Side-chain substitutions in a minibinder against an Aha1-like domain

The target was the Activator of Hsp90 ATPase homologue 1/2-like C-terminal domain-containing protein from the Terrabacteria group.

Target sequence: MAFPDRIERTVEIAHPPAKVWAALTTAEGLSAWFGNEAGIDLRPGGSAWMKWEGGHTADMRVERVEEPTVFGFTWRMAELPEDDPRRTYVEFTLEPVSTGTRLTVVETGFAQLTDEVHRKEYDGHTEGWARELGELVDHLDAAA

Starting binder sequence: QPLFTREDILELMEEYDSPYFRERLEEYLEAMDSGDPDSPAAGAFSFPFILSMMRRFLRRKAR

Predicted structure:
Amino acid sequence: MAFPDRIERTVEIAHPPAKVWAALTTAEGLSAWFGNEAGIDLRPGGSAWMKWEGGHTADMRVERVEEPTVFGFTWRMAELPEDDPRRTYVEFTLEPVSTGTRLTVVETGFAQLTDEVHRKEYDGHTEGWARELGELVDHLDAAA
Amino acid sequence: QPLFTREDILELMEEYDSPYFRERLEEYLEAMDSGDPDSPAAGAFSFPFILSMMRRFLRRKAR
Repeated sequence: MAFPDRIERTVEIAHPPAKVWAALTTAEGLSAWFGNEAGIDLRPGGSAWMKWEGGHTADMRVERVEEPTVFGFTWRMAELPEDDPRRTYVEFTLEPVSTGTRLTVVETGFAQLTDEVHRKEYDGHTEGWARELGELVDHLDAAA
Repeated sequence: QPLFTREDILELMEEYDSPYFRERLEEYLEAMDSGDPDSPAAGAFSFPFILSMMRRFLRRKAR
């Protein structure tokens, strides 16, 4: 019954919003820190994807594009059967600050799940965003 | 031909002291021990955050 719906995590990045934006919204950016290969049709309703070793993929639908401040997409949850239509919504918000960019990720939709499936997805995405935002920061700092 | 050996999985578990990642990696070991590539545990590696962790490990190993 009380299954949290929402994950939120904020990081400070010592790089301008346009640079952070490109890392999130281009094939080159996504494939530098998250996937091995990526593609994106950066418009509302566009398709995006990432691929990894072993033929594994993540497929995304672009929902919101307000360059360079808001990027949102939906994707499926891995614990669900392939034909399950349930998706979560991920939204990145980029706020310019004096030292660079404040990046916030919010993912919603986990209340569609219950019990063990909720725990696996929610806990997994909670730790996943914490780790992957760190990788994004490291990537941008190294590419400076 | 498996993407990971048992030794790779044990190394990942030691490197990433995370309850979530540990649980997923243990599921992978169980699938390896069962010999059933279609087991539900074998599908645990379709999770993007796990795949991203594995990408970093594989790139480091290939150097």

All structures and outcomes were computed rather than measured, so every statement about binding is a prediction drawn from a modeled interface.

Trial 1 made two substitutions in the binder, E23K and F47Y. Glu23, in helix 2, formed a salt bridge with target Arg119 while lying near target Glu116, and the loop residue Phe47 rested against target Ala78, Gly124 and His125. The variant underperformed the starting design in silico, and the starting design remained the reference. No reliable bound arrangement emerged, so new contacts could not be read. Lysine would face Arg119 with a like charge, and tyrosine would bring a hydroxyl into a packed site; either could have been responsible.

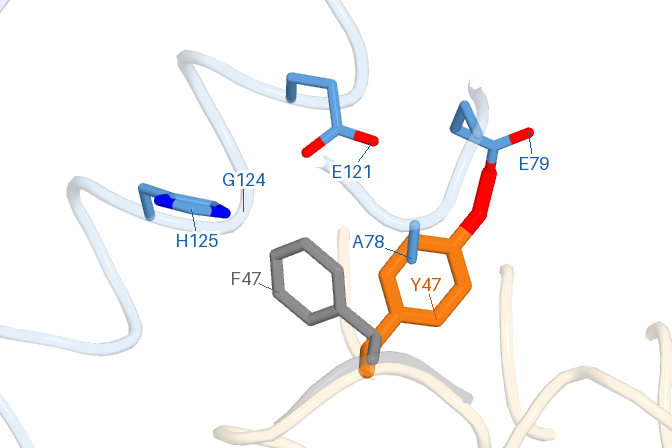
F47Y is shown with the old side chain in gray, the new one in orange, and target residues including Ala78, Gly124 and His125 in blue. Throughout, dashed lines are the polar contacts of just the one model drawn; the discussion ignores those that don't recur across predictions.

Trial 2 tested Y20A, in helix 2, where the tyrosine had leaned on target Gly124. This design was superior by the score and became the reference. Ala20 sat against target Asp123 and Glu127, and binder Glu23 gained contact with target Lys120. Removing the bulky ring probably let helix 2 settle more closely against the target helix.

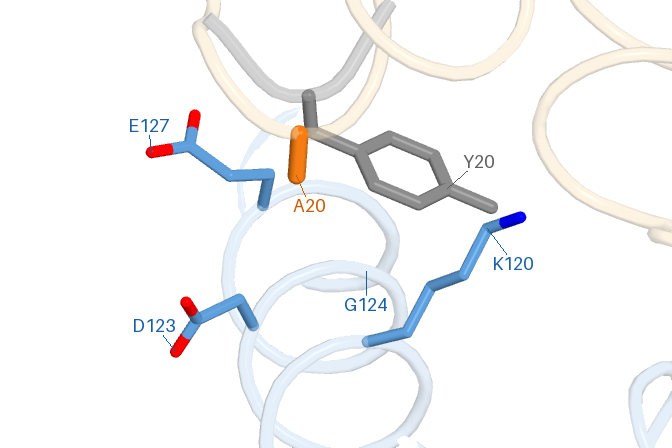
Y20A is shown beside target Lys120, Asp123, Gly124 and Glu127.

Trial 3 paired S46D with F47Y. Ser46, in helix 3, lay at the edge of target Ala78, and Phe47 occupied its site on target Ala78, Gly124 and His125. The pair was inferior by the score and was dropped. Tyr47 kept those contacts and added hydrogen bonds to the backbone of target Gly124 and His125, while Asp46 only grazed the target. Binder Arg24 exchanged its packing on target Lys120 for packing on Glu79. An aspartate without a charged partner may have been costly to shield from water, although tyrosine had now appeared in two weaker designs. Additional hydrogen bonds evidently did not guarantee a gain.

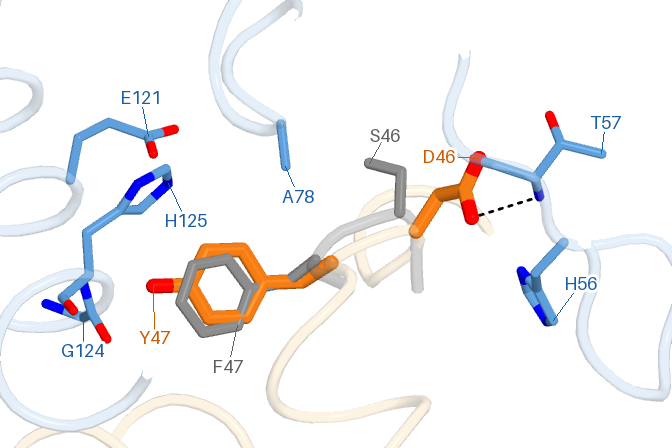
F47Y and S46D are shown near target His56, Thr57, Ala78, Gly124 and His125.

Trial 4 combined A44F and F49Y. Ala44, in helix 3, had no persistent contact with the target, whereas Phe49, in helix 4, was enclosed by target Phe34, Trp75, His125, Gly128, Trp129 and Glu132. In silico, the variant underperformed the reference by a wide margin. The model could not place it on the target with confidence. A hydroxyl might fit poorly in that largely aromatic pocket, but the added bulk at position 44 was an equally possible cause.

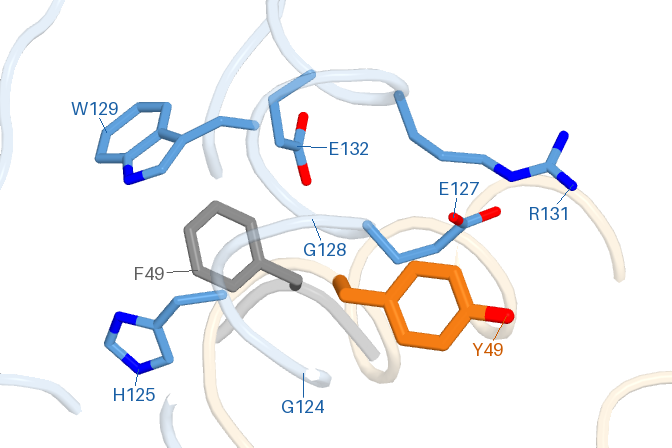
F49Y is shown among target residues including His125, Gly128, Trp129 and Glu132.

Trial 5 introduced E27D, shortening a helix 2 side chain that formed a salt bridge with target Lys120. The variant outperformed the reference in silico and replaced it. Asp27 preserved the bridge, despite lying near the like charge of target Glu79. Binder Arg24 gained packing on Glu79 and a salt bridge with target Glu121, and binder Tyr28 gained a hydrogen bond to target His56. The benefit seemed to come from these neighbors, which the shorter acid may have allowed to seat better.

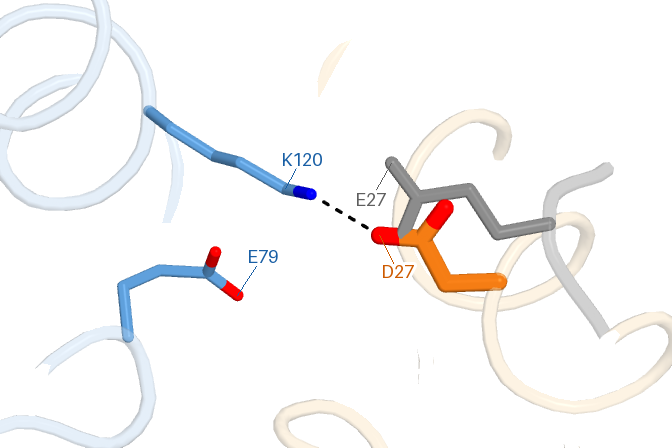
E27D is shown with target Glu79 and Lys120.

Trial 6 made the substitutions F21L and S46A. Phe21, in helix 2, lay across target Glu127, Gly128 and Arg131, and Ser46 now pressed on target Ala78. The result was superior by the score, and both were carried forward. Leu21 covered the same residues as the ring, Ala46 stayed on Ala78, and both Leu21 and binder Ala20 gained hydrogen bonds to target Glu127 involving the backbone. Leucine may have eased the approach of helix 2, and alanine is a natural match for another methyl group, but their contributions could not be separated.

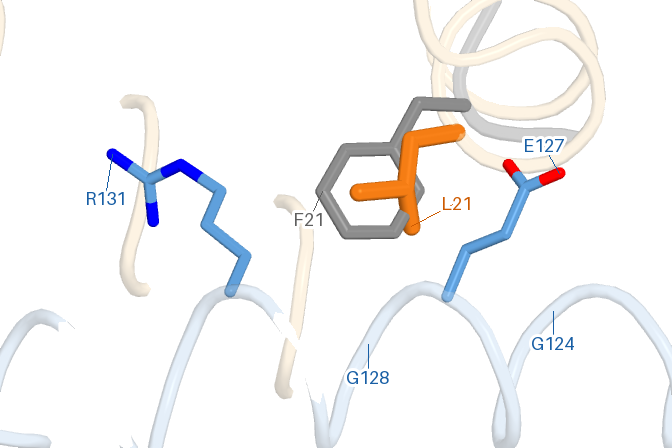
F21L is shown against target Gly124, Glu127, Gly128 and Arg131.

Trial 7 examined A44F alone. In the current reference, Ala44 just brushed target Glu79. The variant proved far inferior by the score. Phe44 found no lasting partner on the target, and although binder Arg56 gained a salt bridge with target Glu132, binder Leu21 lost target Gly128 and binder Tyr28 lost its hydrogen bond to target His56. The ring probably disturbed the binder's own packing. Because this substitution was so damaging by itself, trial 4 could not establish the effect of F49Y.

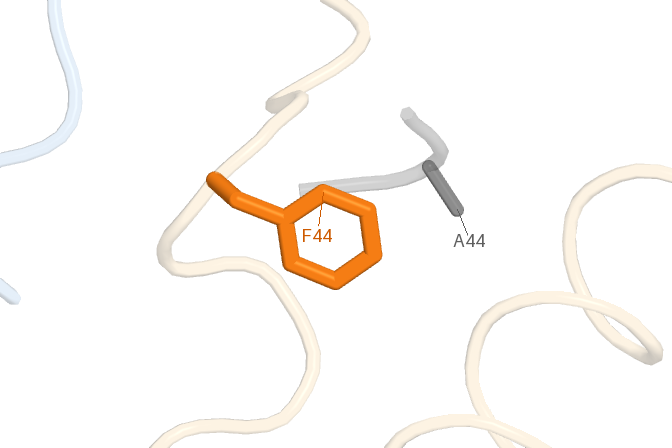
A44F is shown with the old binder laid onto the new pose, and no target residue is near enough to be drawn.

Trial 8 brought together P19R, A20H and R55N. Pro19 lightly touched target Glu127, and Ala20 lay against target Asp123 and Glu127. Arg55, in helix 4, hydrogen-bonded to the backbone of target Ser31, Ala32 and Gly35 and packed against Trp33, Gly35, Asn36 and Trp52. This variant underperformed in silico. Arg19 remained peripheral, His20 lacked the backbone hydrogen bond to Glu127, and Asn55 contacted only target Trp52 and Glu53. Asparagine was presumably too short to reach the backbone groups that arginine had engaged, though renewed bulk at position 20 may also have mattered.

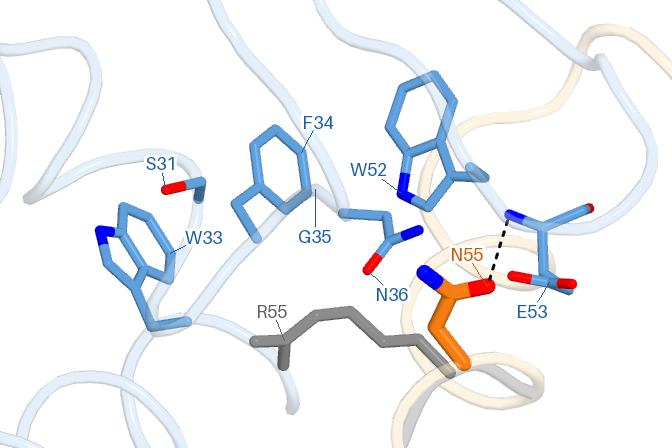
R55N is shown near target residues including Ser31, Trp33, Gly35, Asn36, Trp52 and Glu53.

Trial 9 tested L3T with Y28S. Leu3, in the amino-terminal loop, rested on target Glu53, and Tyr28, in helix 2, both packed against and hydrogen-bonded to target His56. The score placed this design below the reference. Thr3 still met Glu53, but Ser28 made no sustained contact, and binder Arg24 lost its packing on target Glu79. Serine's short reach was the more apparent explanation, although L3T was not tested separately.

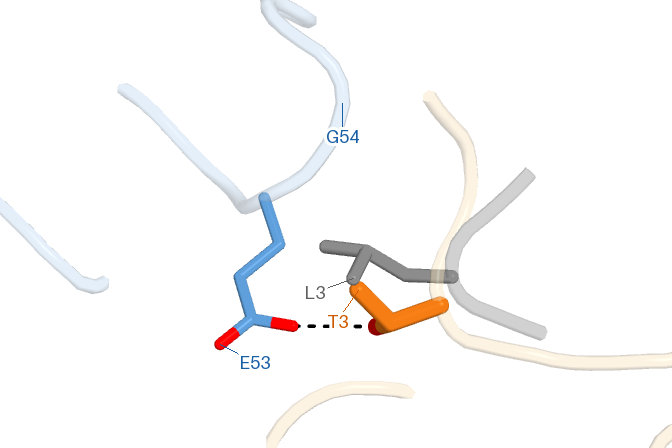
L3T is shown beside target Glu53 and Gly54.

Trial 10 made the single substitution F49A, at the residue surrounded by the target's aromatic pocket. The variant was markedly inferior by the score. Ala49 touched target Phe34, Trp52 and Glu132 but no longer reached Trp75, His125, Gly128 or Trp129. The binder shifted, making new contacts through Ala46 and Ile50 while losing some through Tyr16 and Ala20. A methyl group could not fill the space left by the ring, which suggested that Phe49 anchored the whole arrangement.

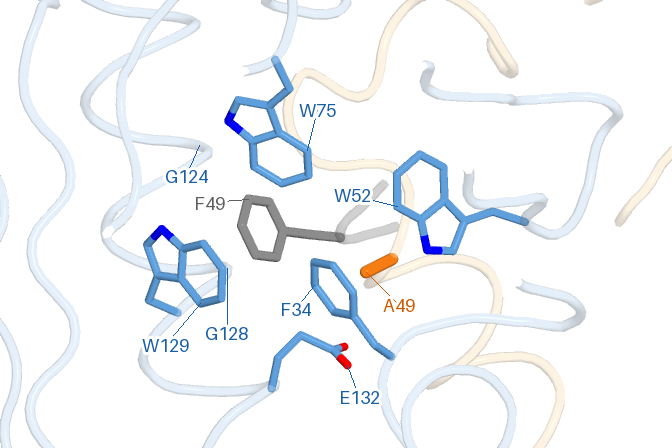
F49A is shown among target residues including Phe34, Trp52, Trp75, Trp129 and Glu132.

Trial 11 combined M32L, A46S and M53F. Met32, in helix 2, had no regular target partner, Ala46 sat on target Ala78, and Met53, in helix 4, lay against target Arg131. The combination greatly underperformed the reference in silico. It yielded no dependable model of the complex, so contacts offered no explanation. Serine at position 46 had been compatible with earlier references, which cast more suspicion on replacing the flexible methionines with a branched chain and a rigid ring.

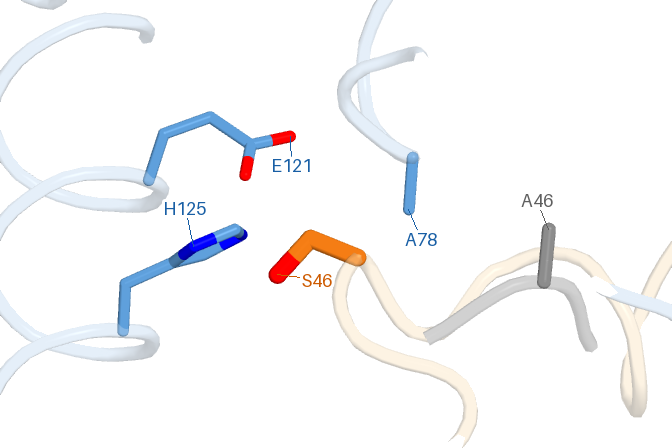
A46S is shown near target Ala78, Glu121 and His125, with the variant laid onto the earlier design's pose.

Trial 12 introduced S18G, E26R and F45Y. The loop residue Ser18 hydrogen-bonded to target Glu127, and Glu26, in helix 2, made no consistent target contact. Phe45, in helix 3, packed on target His56 and formed a backbone hydrogen bond with it. The variant outperformed the reference in silico, and all three substitutions were retained. Tyr45 kept the interactions with His56, Arg26 stayed clear of the target, and Gly18 only skimmed Glu127. Binder Tyr16 moved from target Arg131 to pack against and hydrogen-bond with Glu127. Glycine may have freed the loop for this exchange, but no substitution could be credited individually.

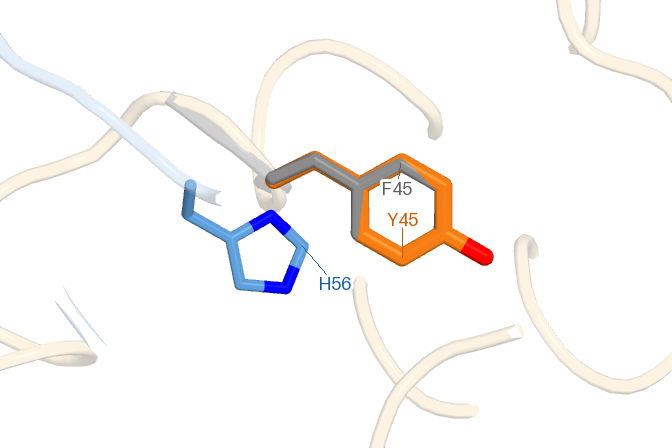
F45Y is shown next to target His56.

Trial 13 tested A62R near the end of helix 4, where alanine had no stable contact with the target. By the score, the variant was essentially level with the reference, which was kept. Arg62 formed a salt bridge with target Glu53. Such a peripheral pair probably gained little over the interactions each charge could make with water.

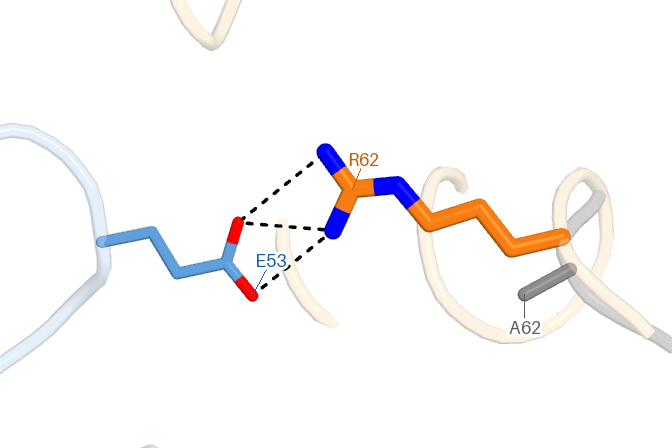
A62R is shown with target Glu53.

Trial 14 paired L51M and M53R, both in helix 4. Leu51 nestled against target Trp52 and His56, and Met53 lay on target Arg131. The design was much inferior by the score. Met51 kept the leucine's partners, while Arg53 traded contact with Arg131 for a salt bridge with target Glu135. Binder Asp17 gained a bridge to Arg131, but binder Tyr16 and Tyr28 lost their packing on target Glu127 and His56, respectively. Replacing a nonpolar chain with a positive one beside Arg131 plausibly hurt, although L51M may have shared the cost.

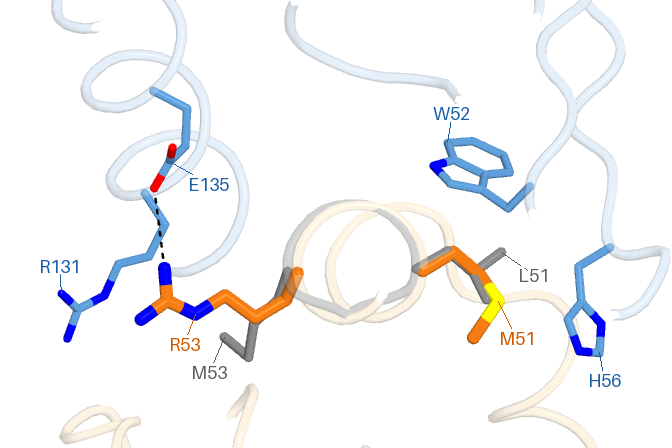
L51M and M53R are shown with target Trp52, His56, Arg131 and Glu135.

Trial 15 combined Y16E, R24K and L51M. Tyr16 engaged target Glu127, and Leu51 touched target Trp52 and His56. Arg24, in helix 2, formed salt bridges with target Glu79 and Glu121 and a hydrogen bond to the backbone of Lys120. The variant underperformed in silico. Glu16 paired with target Arg131 but lay near the like charge of Glu127, Lys24 retained only the bridge to Glu79, and Met51 again kept its contacts. Binder Tyr28 also lost hold of His56. Lysine probably could not replace the branched guanidinium group, which can serve several partners at once, though its effect was not isolated.

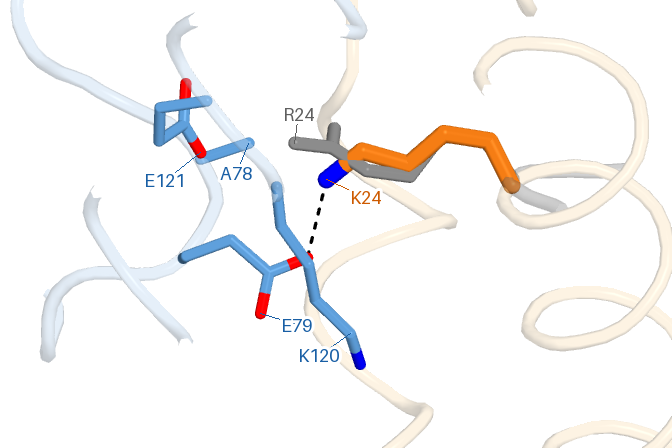
R24K is shown near target Ala78, Glu79, Lys120 and Glu121.

Trial 16 made the substitution Y28H, at the tyrosine that packed on and hydrogen-bonded to target His56. Histidine was inferior by the score. It made only glancing contact with His56, and binder Tyr16 and Arg24 lost their packing on target Glu127 and Glu79, respectively. As with serine earlier, the shorter side chain seemed unable to span the gap.

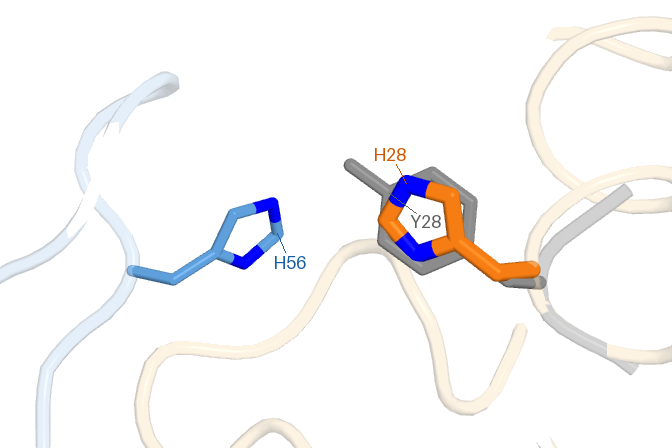
Y28H is shown beside target His56.

The best design overall was the reference established in trial 12, carrying S18G, Y20A, F21L, E26R, E27D, F45Y and S46A. It far outperformed the starting design in silico, and its interface was predicted with confidence.

Final binder sequence: QPLFTREDILELMEEYDGPALRERLRDYLEAMDSGDPDSPAAGAYAFPFILSMMRRFLRRKAR

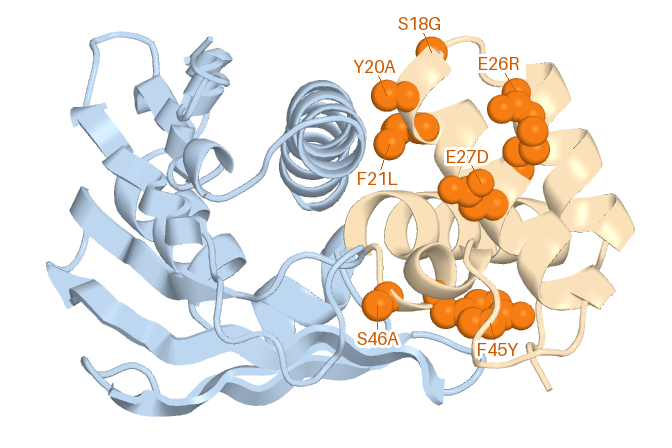
The final complex is shown with the target in pale blue, the binder in pale orange, and the side chains that differ from the start as orange spheres.

The predictions favored a binder with a nonpolar center: Phe49 filling the target's aromatic pocket, flanked by Phe47 on target Ala78, Gly124 and His125, and by Pro48 and Leu51 on target Trp52. Along the target helix, they favored a small residue at binder position 20, and the best design had leucine at 21 and methionine at 53 against target Arg131. Around this center they favored aspartate at binder position 27 for target Lys120 and tyrosine at 28 for target His56. Less directly, they supported tyrosine at binder position 16 for target Glu127, arginine at 24 for target Glu79 and Glu121, and arginine at 55 for the target backbone around Ala32 and Gly35.

The clearest predicted liabilities were alanine at binder position 49, a bulky ring at 44 and a shorter side chain at 28. Tyrosine at 47, methionine at 51 and replacements of Met53 appeared only in weaker combinations and so warranted caution, while an extra salt bridge at the rim brought no predicted advantage.